# Design review: a minibinder for a Sphingomonas F5/8 type C domain-containing protein

The target is an F5/8 type C domain-containing protein from Sphingomonas.

Target sequence: MMLSIVHPIAFTVDQARSSGGAGLANLATPSPREAFAASTANATIVLDLGSAQAIDRVVLGFTTASAADGFAVVPGLDGAAVQGVFGHSYRRPPVLRHGLCVLPAPVVTRYVQLRVTAAAPIRAGVAVVGQAIRSAYEYGSGRPLVDTGRSDRLWSGGFGGEGGAVAGGYAWTMVDLTDELRDRLYAMQLDLGTTGDFLAIEDEAATFGLNERIHWGRFPKLETFERQADGTSKLAMAIGDWA

Starting binder sequence: SEENWEFQIEFVEGTKEFQKRLKEALEDGELSKEEVKELKKELKQILERYKGAAENRERAQFVKNFLDYAMEELDLEEDPELLEIREKYVKALQ

The two are predicted to dock like this:
């Protein structure tokens, strides 16, 4: 089972190339409460990364889309679209869904075009783009997969809002880390601290319960330098998510 | 391709009443056996109407995503009729 960790790339929304609606710039803010409201059922959102950067994961988070609606990404201003999905959820509707698109290989691009195909105009809270750091993780330790008891803790706490929300949490033990991957994760933790946002995805190829496997949030504590006394390839990874 | 995006637009429009009924049924907190039976019948009609999608990889992927979603929500992941239809899309994607 693989965990994908994404250090978000900063972007602005290219309003001239994007579909109409209210609050396009809200997609660049971390809070899901600051949302884009599309004016049309079929929407294009163009992200400008400022420079060419390597990406392979794109998320359109906290949407009112149905899981049967279409999500796709063009890595650039033109070219073939890569199909994504709006995730299946274990929760009863109404539910906010994350759209996930995994590119078959990293693409170096400045622009990223998100496409939504829906029956009615949607709202979306955030957009996230970056390149994943991927590693195996331990399952069955009571960690939060949808079929374990850790799922119950999701219902008791999450970010309730901006600026001081009580976080619920997820925790994993990443295993089989190379020294390089461990160093990249440490550098990410140092860069983001407890106030920067990142994306964590459990088993991104899963169909069942994919929506609950996509986490947008923050490191809950500054205890980021856990050293294994025996020099193992393991690292504790935790997120306090926004929802 | 723009033709495949136009297909997706048409498919979403053509299935919107099914999706609305499914969403409303799930919001009530449970699906009755009668609701599942009715929704399965509608799902089969949709799959028959769009069966030609299995001849195009991108369209097949889109319809398979929809089918997988519907099977999971209806608790029909092991239904032999739906699994047979699903196999056509799996083969198209190979």

All structures and outcomes here come from computational prediction, and none has been tested experimentally.

## 1. Glu73Arg

It would seem that Glu73Arg leaves predicted affinity for the target lower. In the binder's third helix, Glu73 only grazes target His88, Ser89 and Arg97. Arginine hydrogen bonds to the Ser89 backbone and binder Gln61 gains contact with target Gln83, but binder Gln19 loses its hydrogen bond to target Ser66. That loss, or a positive charge near Arg97, may outweigh the gains. The starting design remains the parent sequence.

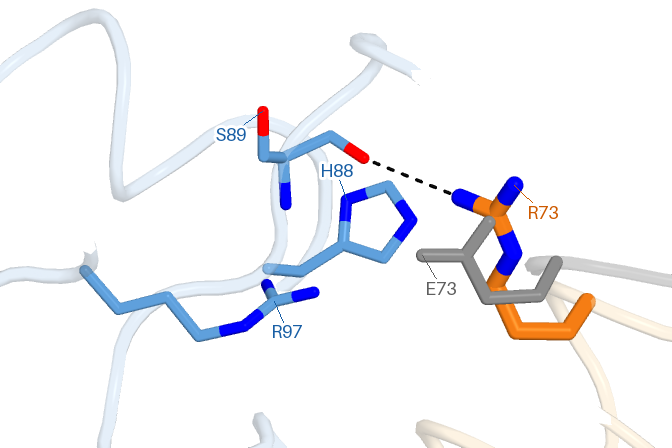
Glu73Arg beside target His88, Ser89 and Arg97, with the old side chain gray, the new one orange and target residues blue. Only one of the repeated predictions is pictured each time, with dashes for its possible hydrogen bonds; the description keeps to bonds found in a majority of the models.

## 2. Lys23Glu

Predicted affinity for the Lys23Glu variant goes up. Both side chains rest against target Pro93 from the binder's first helix, so the contacts do not explain the gain. The target loop there also carries Arg92 and Arg97, and may prefer a negative neighbor to a positive one. This variant becomes the parent sequence.

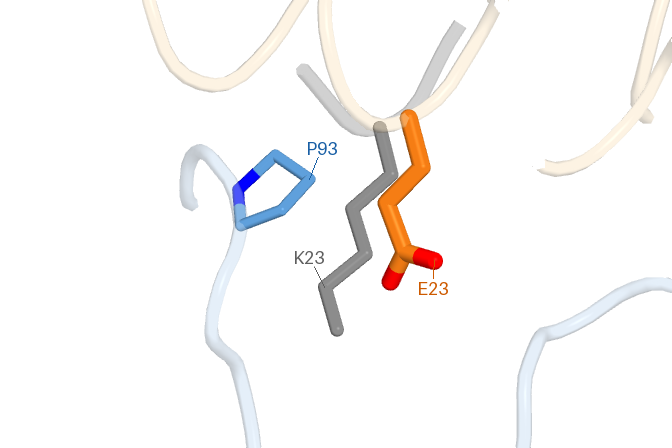
Lys23Glu next to target Pro93.

## 3. Trp5Glu

The Trp5Glu change is predicted to hurt binding severely. In the first helix, Trp5 lies against Arg115 and hydrogen bonds to Thr117, both on a target strand. With glutamate, the binder has no reliable placement. A possible charge pair with Arg115 appears to be a poor substitute for the broad indole ring, and Trp5 stays.

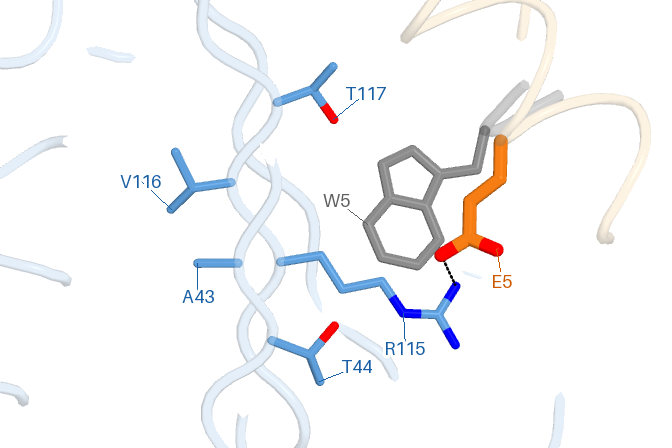
Trp5Glu among target Ala43, Thr44, Arg115, Val116 and Thr117.

## 4. Trp5Tyr and Val12Gln

It would seem that Trp5Tyr with Val12Gln leaves predicted affinity much lower. Tyrosine still meets target Arg115 and Thr117, but without tryptophan's hydrogen bond. Binder Val12 covers target Thr117, Ala118 and Ala119; glutamine gives up Ala119 and hydrogen bonds to the backbone of target Ala68 and Thr117.

Binder Gln8 also gains a hydrogen bond to Thr117, while binder Ile9, Glu23 and Asn65 lose packing. The new polar bonds may not repay the lost nonpolar fit, though neither change can be blamed alone. Neither is kept.

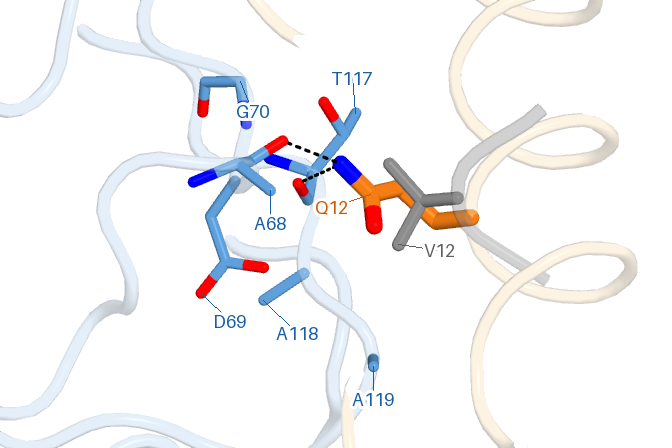
Val12Gln with target Ala68, Asp69, Gly70 and Thr117 through Ala119.

## 5. Gln8His and Val12Phe

Predicted affinity for the variant with Gln8His and Val12Phe goes down sharply. In the parent sequence, Gln8 hydrogen bonds to target Gln83 and Val12 sits close against target Thr117 through Ala119. The variant cannot be placed with confidence. Two rings a helical turn apart may crowd this surface, and the pair is dropped.

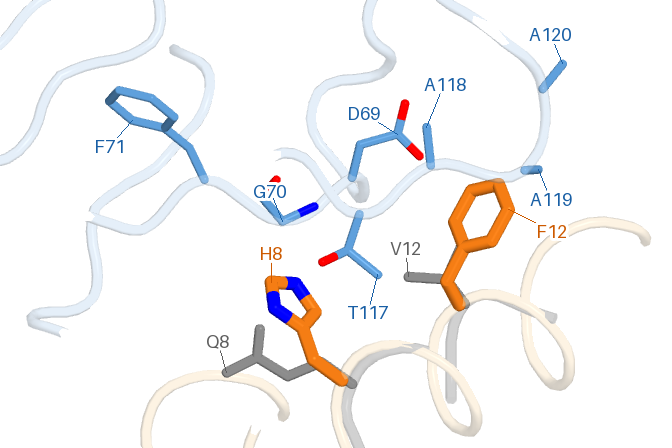
Val12Phe and Gln8His, overlaid on the parent's pose, near target Asp69 through Phe71 and Thr117 through Ala120.

## 6. Leu26Tyr and Glu58Leu

Together, Leu26Tyr and Glu58Leu are predicted to hurt binding. Tyrosine touches target Arg92 where Leu26 touched Pro93, and binder Glu27 also loses Pro93. In the third helix, Leu58 still meets target Gln83 but cannot make glutamate's side-chain hydrogen bond. Either loss could matter, despite added contacts from binder Asp68 to target Thr207 and binder Tyr69 to target His88. The parent sequence stands.

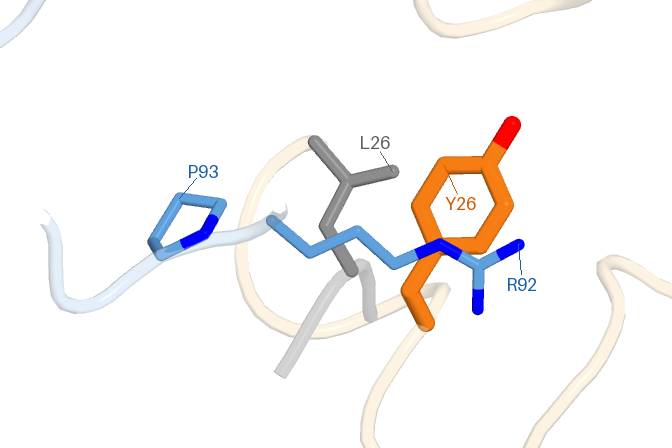
Leu26Tyr beside target Arg92 and Pro93.

## 7. Gln8Met and Gln61Arg

It would seem that Gln8Met with Gln61Arg leaves predicted affinity much higher. Methionine trades glutamine's hydrogen bond to target Gln83 for packing against Gly70 and Gln83. Arg61, in the third helix, only brushes Gln83, where Gln61 had no steady contact.

Binder Trp5 loses its hydrogen bond to Thr117 but spreads onto target Gly70, Ala72 and Val116, while binder Ile9 and Val12 let go of target Asn42 and Ala119, respectively. Flexible, nonpolar methionine plausibly joins tryptophan in covering the flat surface at Gly70, although its effect is not separated from that of Arg61. Both changes enter the parent sequence.

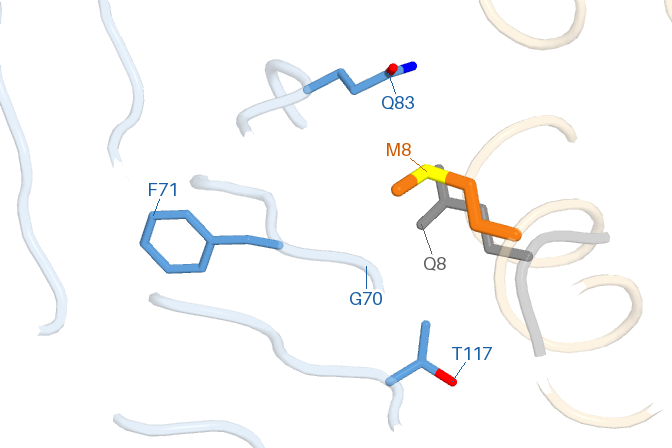
Gln8Met with target Gly70, Phe71, Gln83 and Thr117.

## 8. Leu26Ala and Tyr69Phe

Predicted affinity for the variant with Leu26Ala and Tyr69Phe goes down. Ala26 retains target Pro93 and adds a hydrogen bond to Arg92 through its own backbone. In the third helix, Phe69 keeps target Ala67 but loses tyrosine's contact with Ala68.

Binder Glu58 gains packing against target Gln83, but other contacts disappear: binder Val12 with target Asp69, Asn65 with target His88, and Glu72 with target Phe208. The tyrosine hydroxyl may help seat this helix, though the smaller residue at 26 could also be responsible. Both changes are set aside.

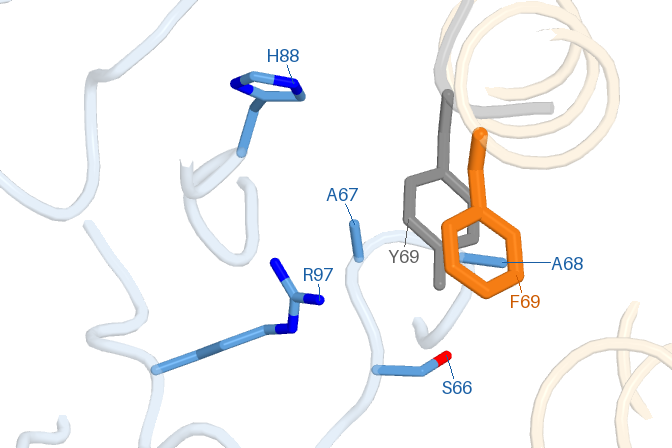
Tyr69Phe near target Ser66, Ala67, Ala68, His88 and Arg97.

## 9. Met8Ala and Arg61Phe

The Met8Ala and Arg61Phe changes together are predicted to hurt binding greatly. Alanine loses methionine's contacts with target Gly70 and Gln83 and only skims Thr117. Phe61 meets target Val85 instead of Gln83. The binder shifts, and its Asn65 loses hydrogen bonds to target His88 and the Ala67 backbone. A gap at position 8, a new ring at 61, or both may unseat it. Met8 and Arg61 stay.

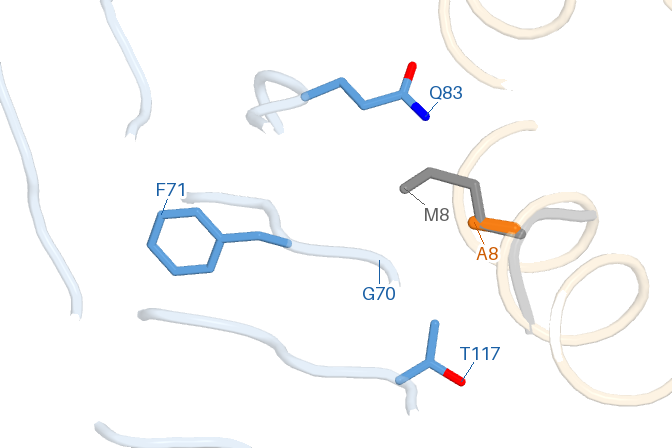
Met8Ala with target Gly70, Phe71, Gln83 and Thr117.

## 10. Trp5Ala

It would seem that Trp5Ala leaves predicted affinity far lower. The parent's tryptophan spans target Gly70, Ala72, Arg115, Val116 and Thr117, and without it no dependable complex emerges. Alanine adds no charge and suits a helix, so the missing ring is the likely cause. The change is rejected.

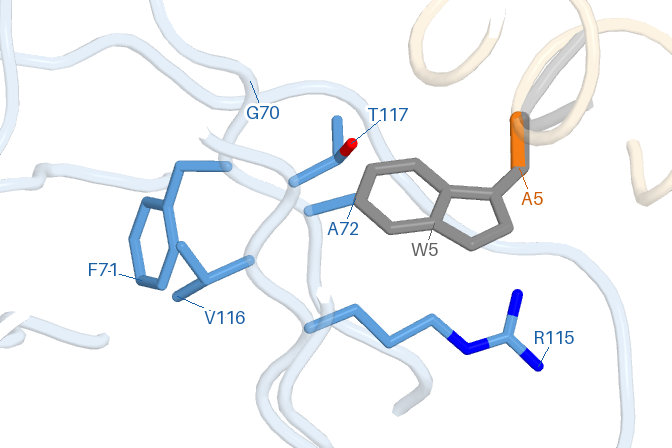
Trp5Ala, overlaid on the parent's pose, against target Gly70 through Ala72 and Arg115 through Thr117.

## 11. Glu2Gln and Gln19Lys

Predicted affinity for the variant with Glu2Gln and Gln19Lys drops steeply. Binder Glu2 forms a salt bridge with target Arg115, which neutral glutamine cannot preserve. Further along the first helix, Gln19 hydrogen bonds to target Ser66 and rests on Ala68, a fit lysine may not match. The variant's position on the target is uncertain, and either change could be the cause. Neither is adopted.

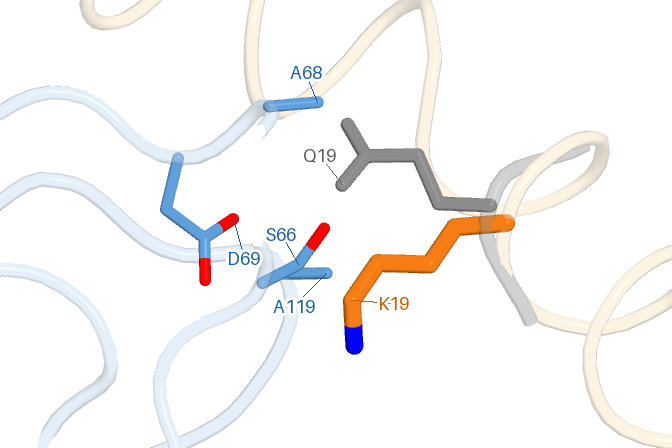
Gln19Lys, overlaid on the parent's pose, near target Ser66, Ala68, Asp69 and Ala119.

## 12. Trp5Ala and Val12Leu

Combining Trp5Ala and Val12Leu is predicted to hurt binding badly. The parent's Val12 fits against target Asp69, Thr117 and Ala118, but the variant yields no trustworthy arrangement. Trp5Ala does this alone, so the result shows only that leucine does not compensate. The parent sequence is retained.

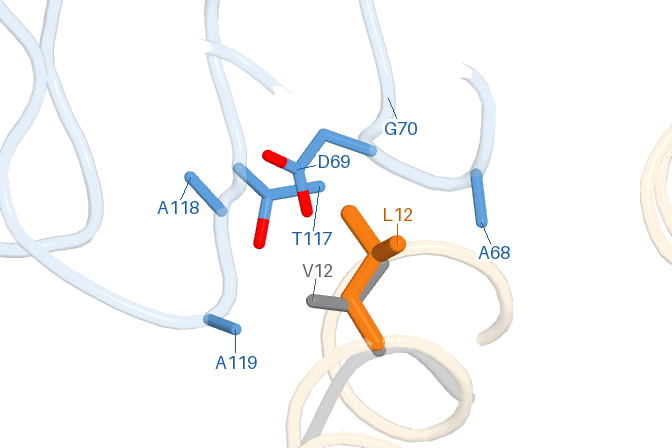
Val12Leu, overlaid on the parent's pose, among target Ala68 through Gly70 and Thr117 through Ala119.

## 13. Leu26Ile

It would seem that Leu26Ile leaves predicted affinity about where it was. Isoleucine keeps leucine's contact with target Pro93 and also reaches Arg92. This loop appears to accept either similarly sized nonpolar side chain, and the extra contact brings no clear benefit. Leu26 stays.

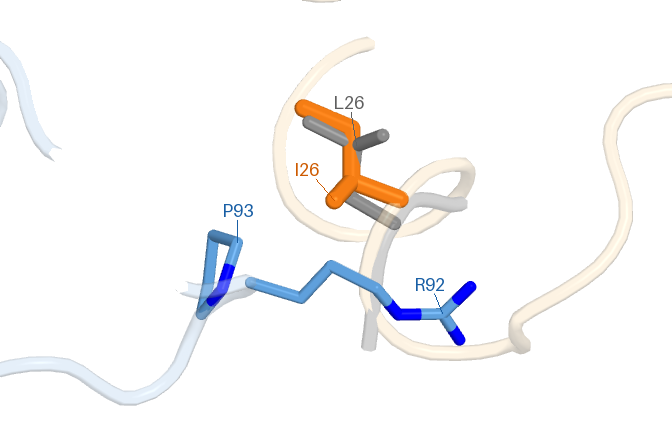
Leu26Ile beside target Arg92 and Pro93.

## 14. Trp5Glu and Arg61Phe

Predicted affinity for the variant with Trp5Glu and Arg61Phe goes down heavily. It removes the ring covering the target's strands and replaces the arginine near target Gln83, and no convincing binding mode remains. Trp5Glu behaves the same way alone on an earlier parent sequence, so little can be learned about Phe61. The pair is discarded.

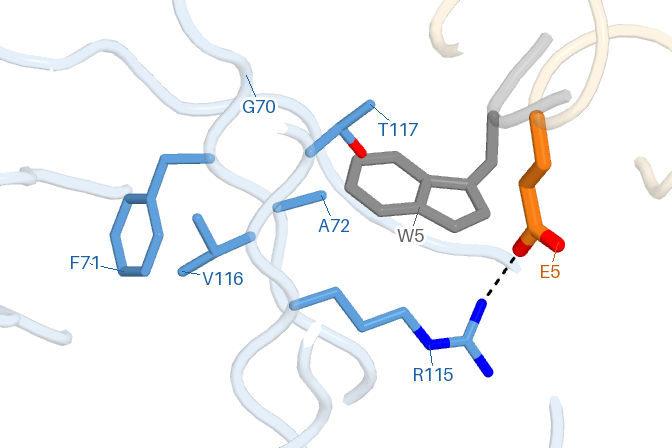
Trp5Glu against target Gly70 through Ala72 and Arg115 through Thr117.

## 15. Trp5Met and Glu72Ile

The Trp5Met and Glu72Ile changes together are predicted to hurt binding substantially, and the binder's placement becomes unreliable. Methionine is nonpolar but lacks tryptophan's flat face. In the third helix, Glu72 hydrogen bonds to target His88 and touches Phe208, and isoleucine cannot supply that bond. Either loss may contribute, and the parent sequence is unchanged.

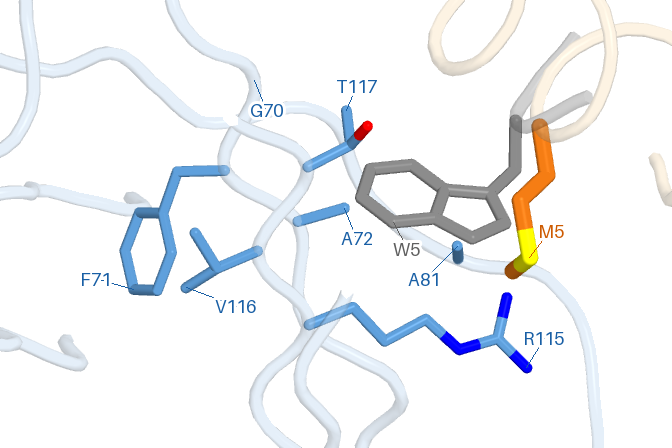
Trp5Met, overlaid on the parent's pose, near target Gly70 through Ala72, Ala81 and Arg115 through Thr117.

## 16. Gln19Asp and Phe62Glu

It would seem that Gln19Asp with Phe62Glu leaves predicted affinity much lower, with no credible docked structure. Aspartate may be too short for Gln19's hydrogen bond to target Ser66. Phe62, in the third helix, covers target Asp69, Gly70 and Gln83; glutamate removes that ring. Both new negative charges could also repel Asp69. Neither change is carried forward.

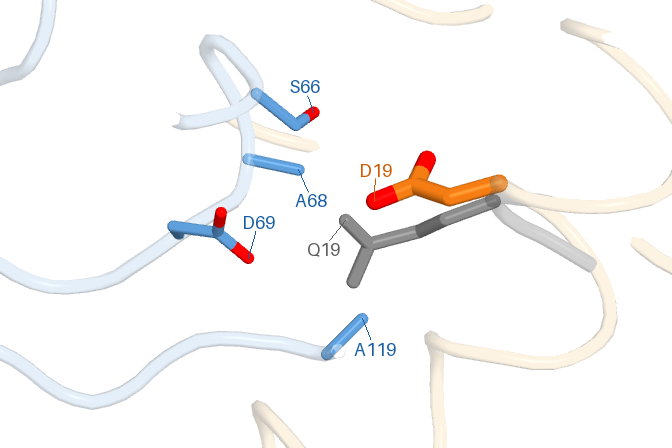
Gln19Asp, overlaid on the parent's pose, near target Ser66, Ala68, Asp69 and Ala119.

## 17. Trp5Glu and Met8Ala

Predicted affinity for the variant with Trp5Glu and Met8Ala falls a long way. Both nonpolar side chains that the first helix lays over target Gly70 are gone, and the complex cannot be modelled with confidence. Losing tryptophan is probably enough to explain this. The parent sequence stays.

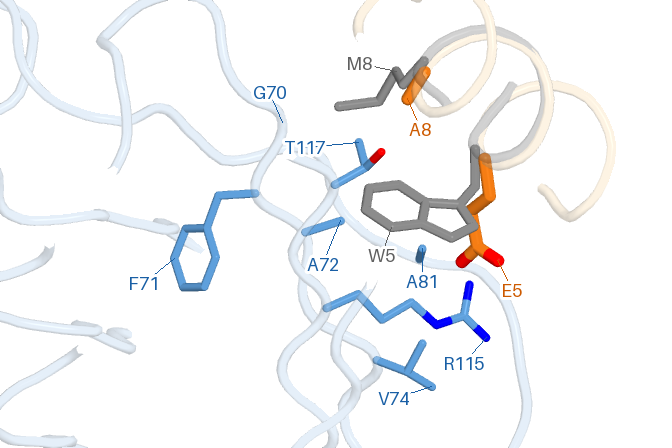
Trp5Glu and Met8Ala, overlaid on the parent's pose, near target Gly70 through Ala72, Val74, Ala81, Arg115 and Thr117.

## The resulting design

The best design is variant 7, carrying Gln8Met, Lys23Glu and Gln61Arg. Its interface is confidently modelled, and it is predicted to bind far better than the starting design. In this model, binder Glu23 hydrogen bonds to target Ser66.

Final binder sequence: SEENWEFMIEFVEGTKEFQKRLEEALEDGELSKEEVKELKKELKQILERYKGAAENRERARFVKNFLDYAMEELDLEEDPELLEIREKYVKALQ

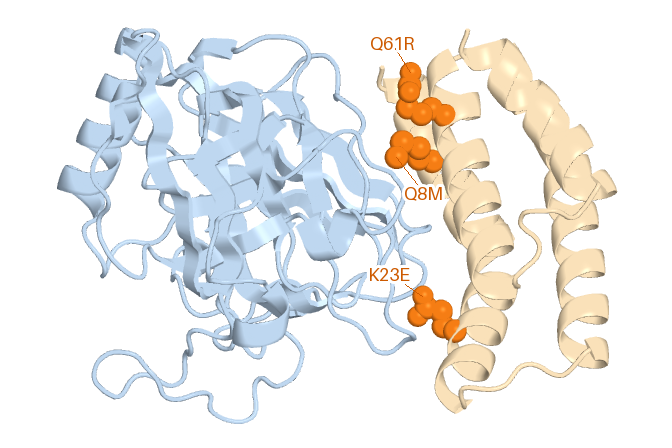
The final complex, with the target pale blue, the binder pale orange and side chains that differ from the start as orange spheres.

## What this target wants from a binder

The predictions favor nonpolar cover over the target strands around Gly70, Ala72 and Arg115 through Ala118. Binder Trp5 has the clearest support, since every variant replacing it fares far worse. Met8, introduced together with Arg61, extends that cover, alongside compact Val12 and aromatic Phe62.

Around this center, the models favor keeping binder Glu2 paired with target Arg115, Gln19 bonded to target Ser66, Asn65 and Glu72 bonded to target His88, and Tyr69 against target Ala67 and Ala68. Support for these positions, and for Val12 and Phe62, comes only from modelled contacts and paired changes. Near the target's Pro93 loop, glutamate is preferred to lysine at binder position 23, and leucine or isoleucine serves at 26.

The predictions argue against shrinking or charging binder position 5 and against arginine at 73. More tentatively, they disfavor alanine at 8, bulky or polar residues at 12, and charge at 19 or 62. Extra hydrogen bonds are a poor guide on their own: several variants gain one and still lose predicted affinity.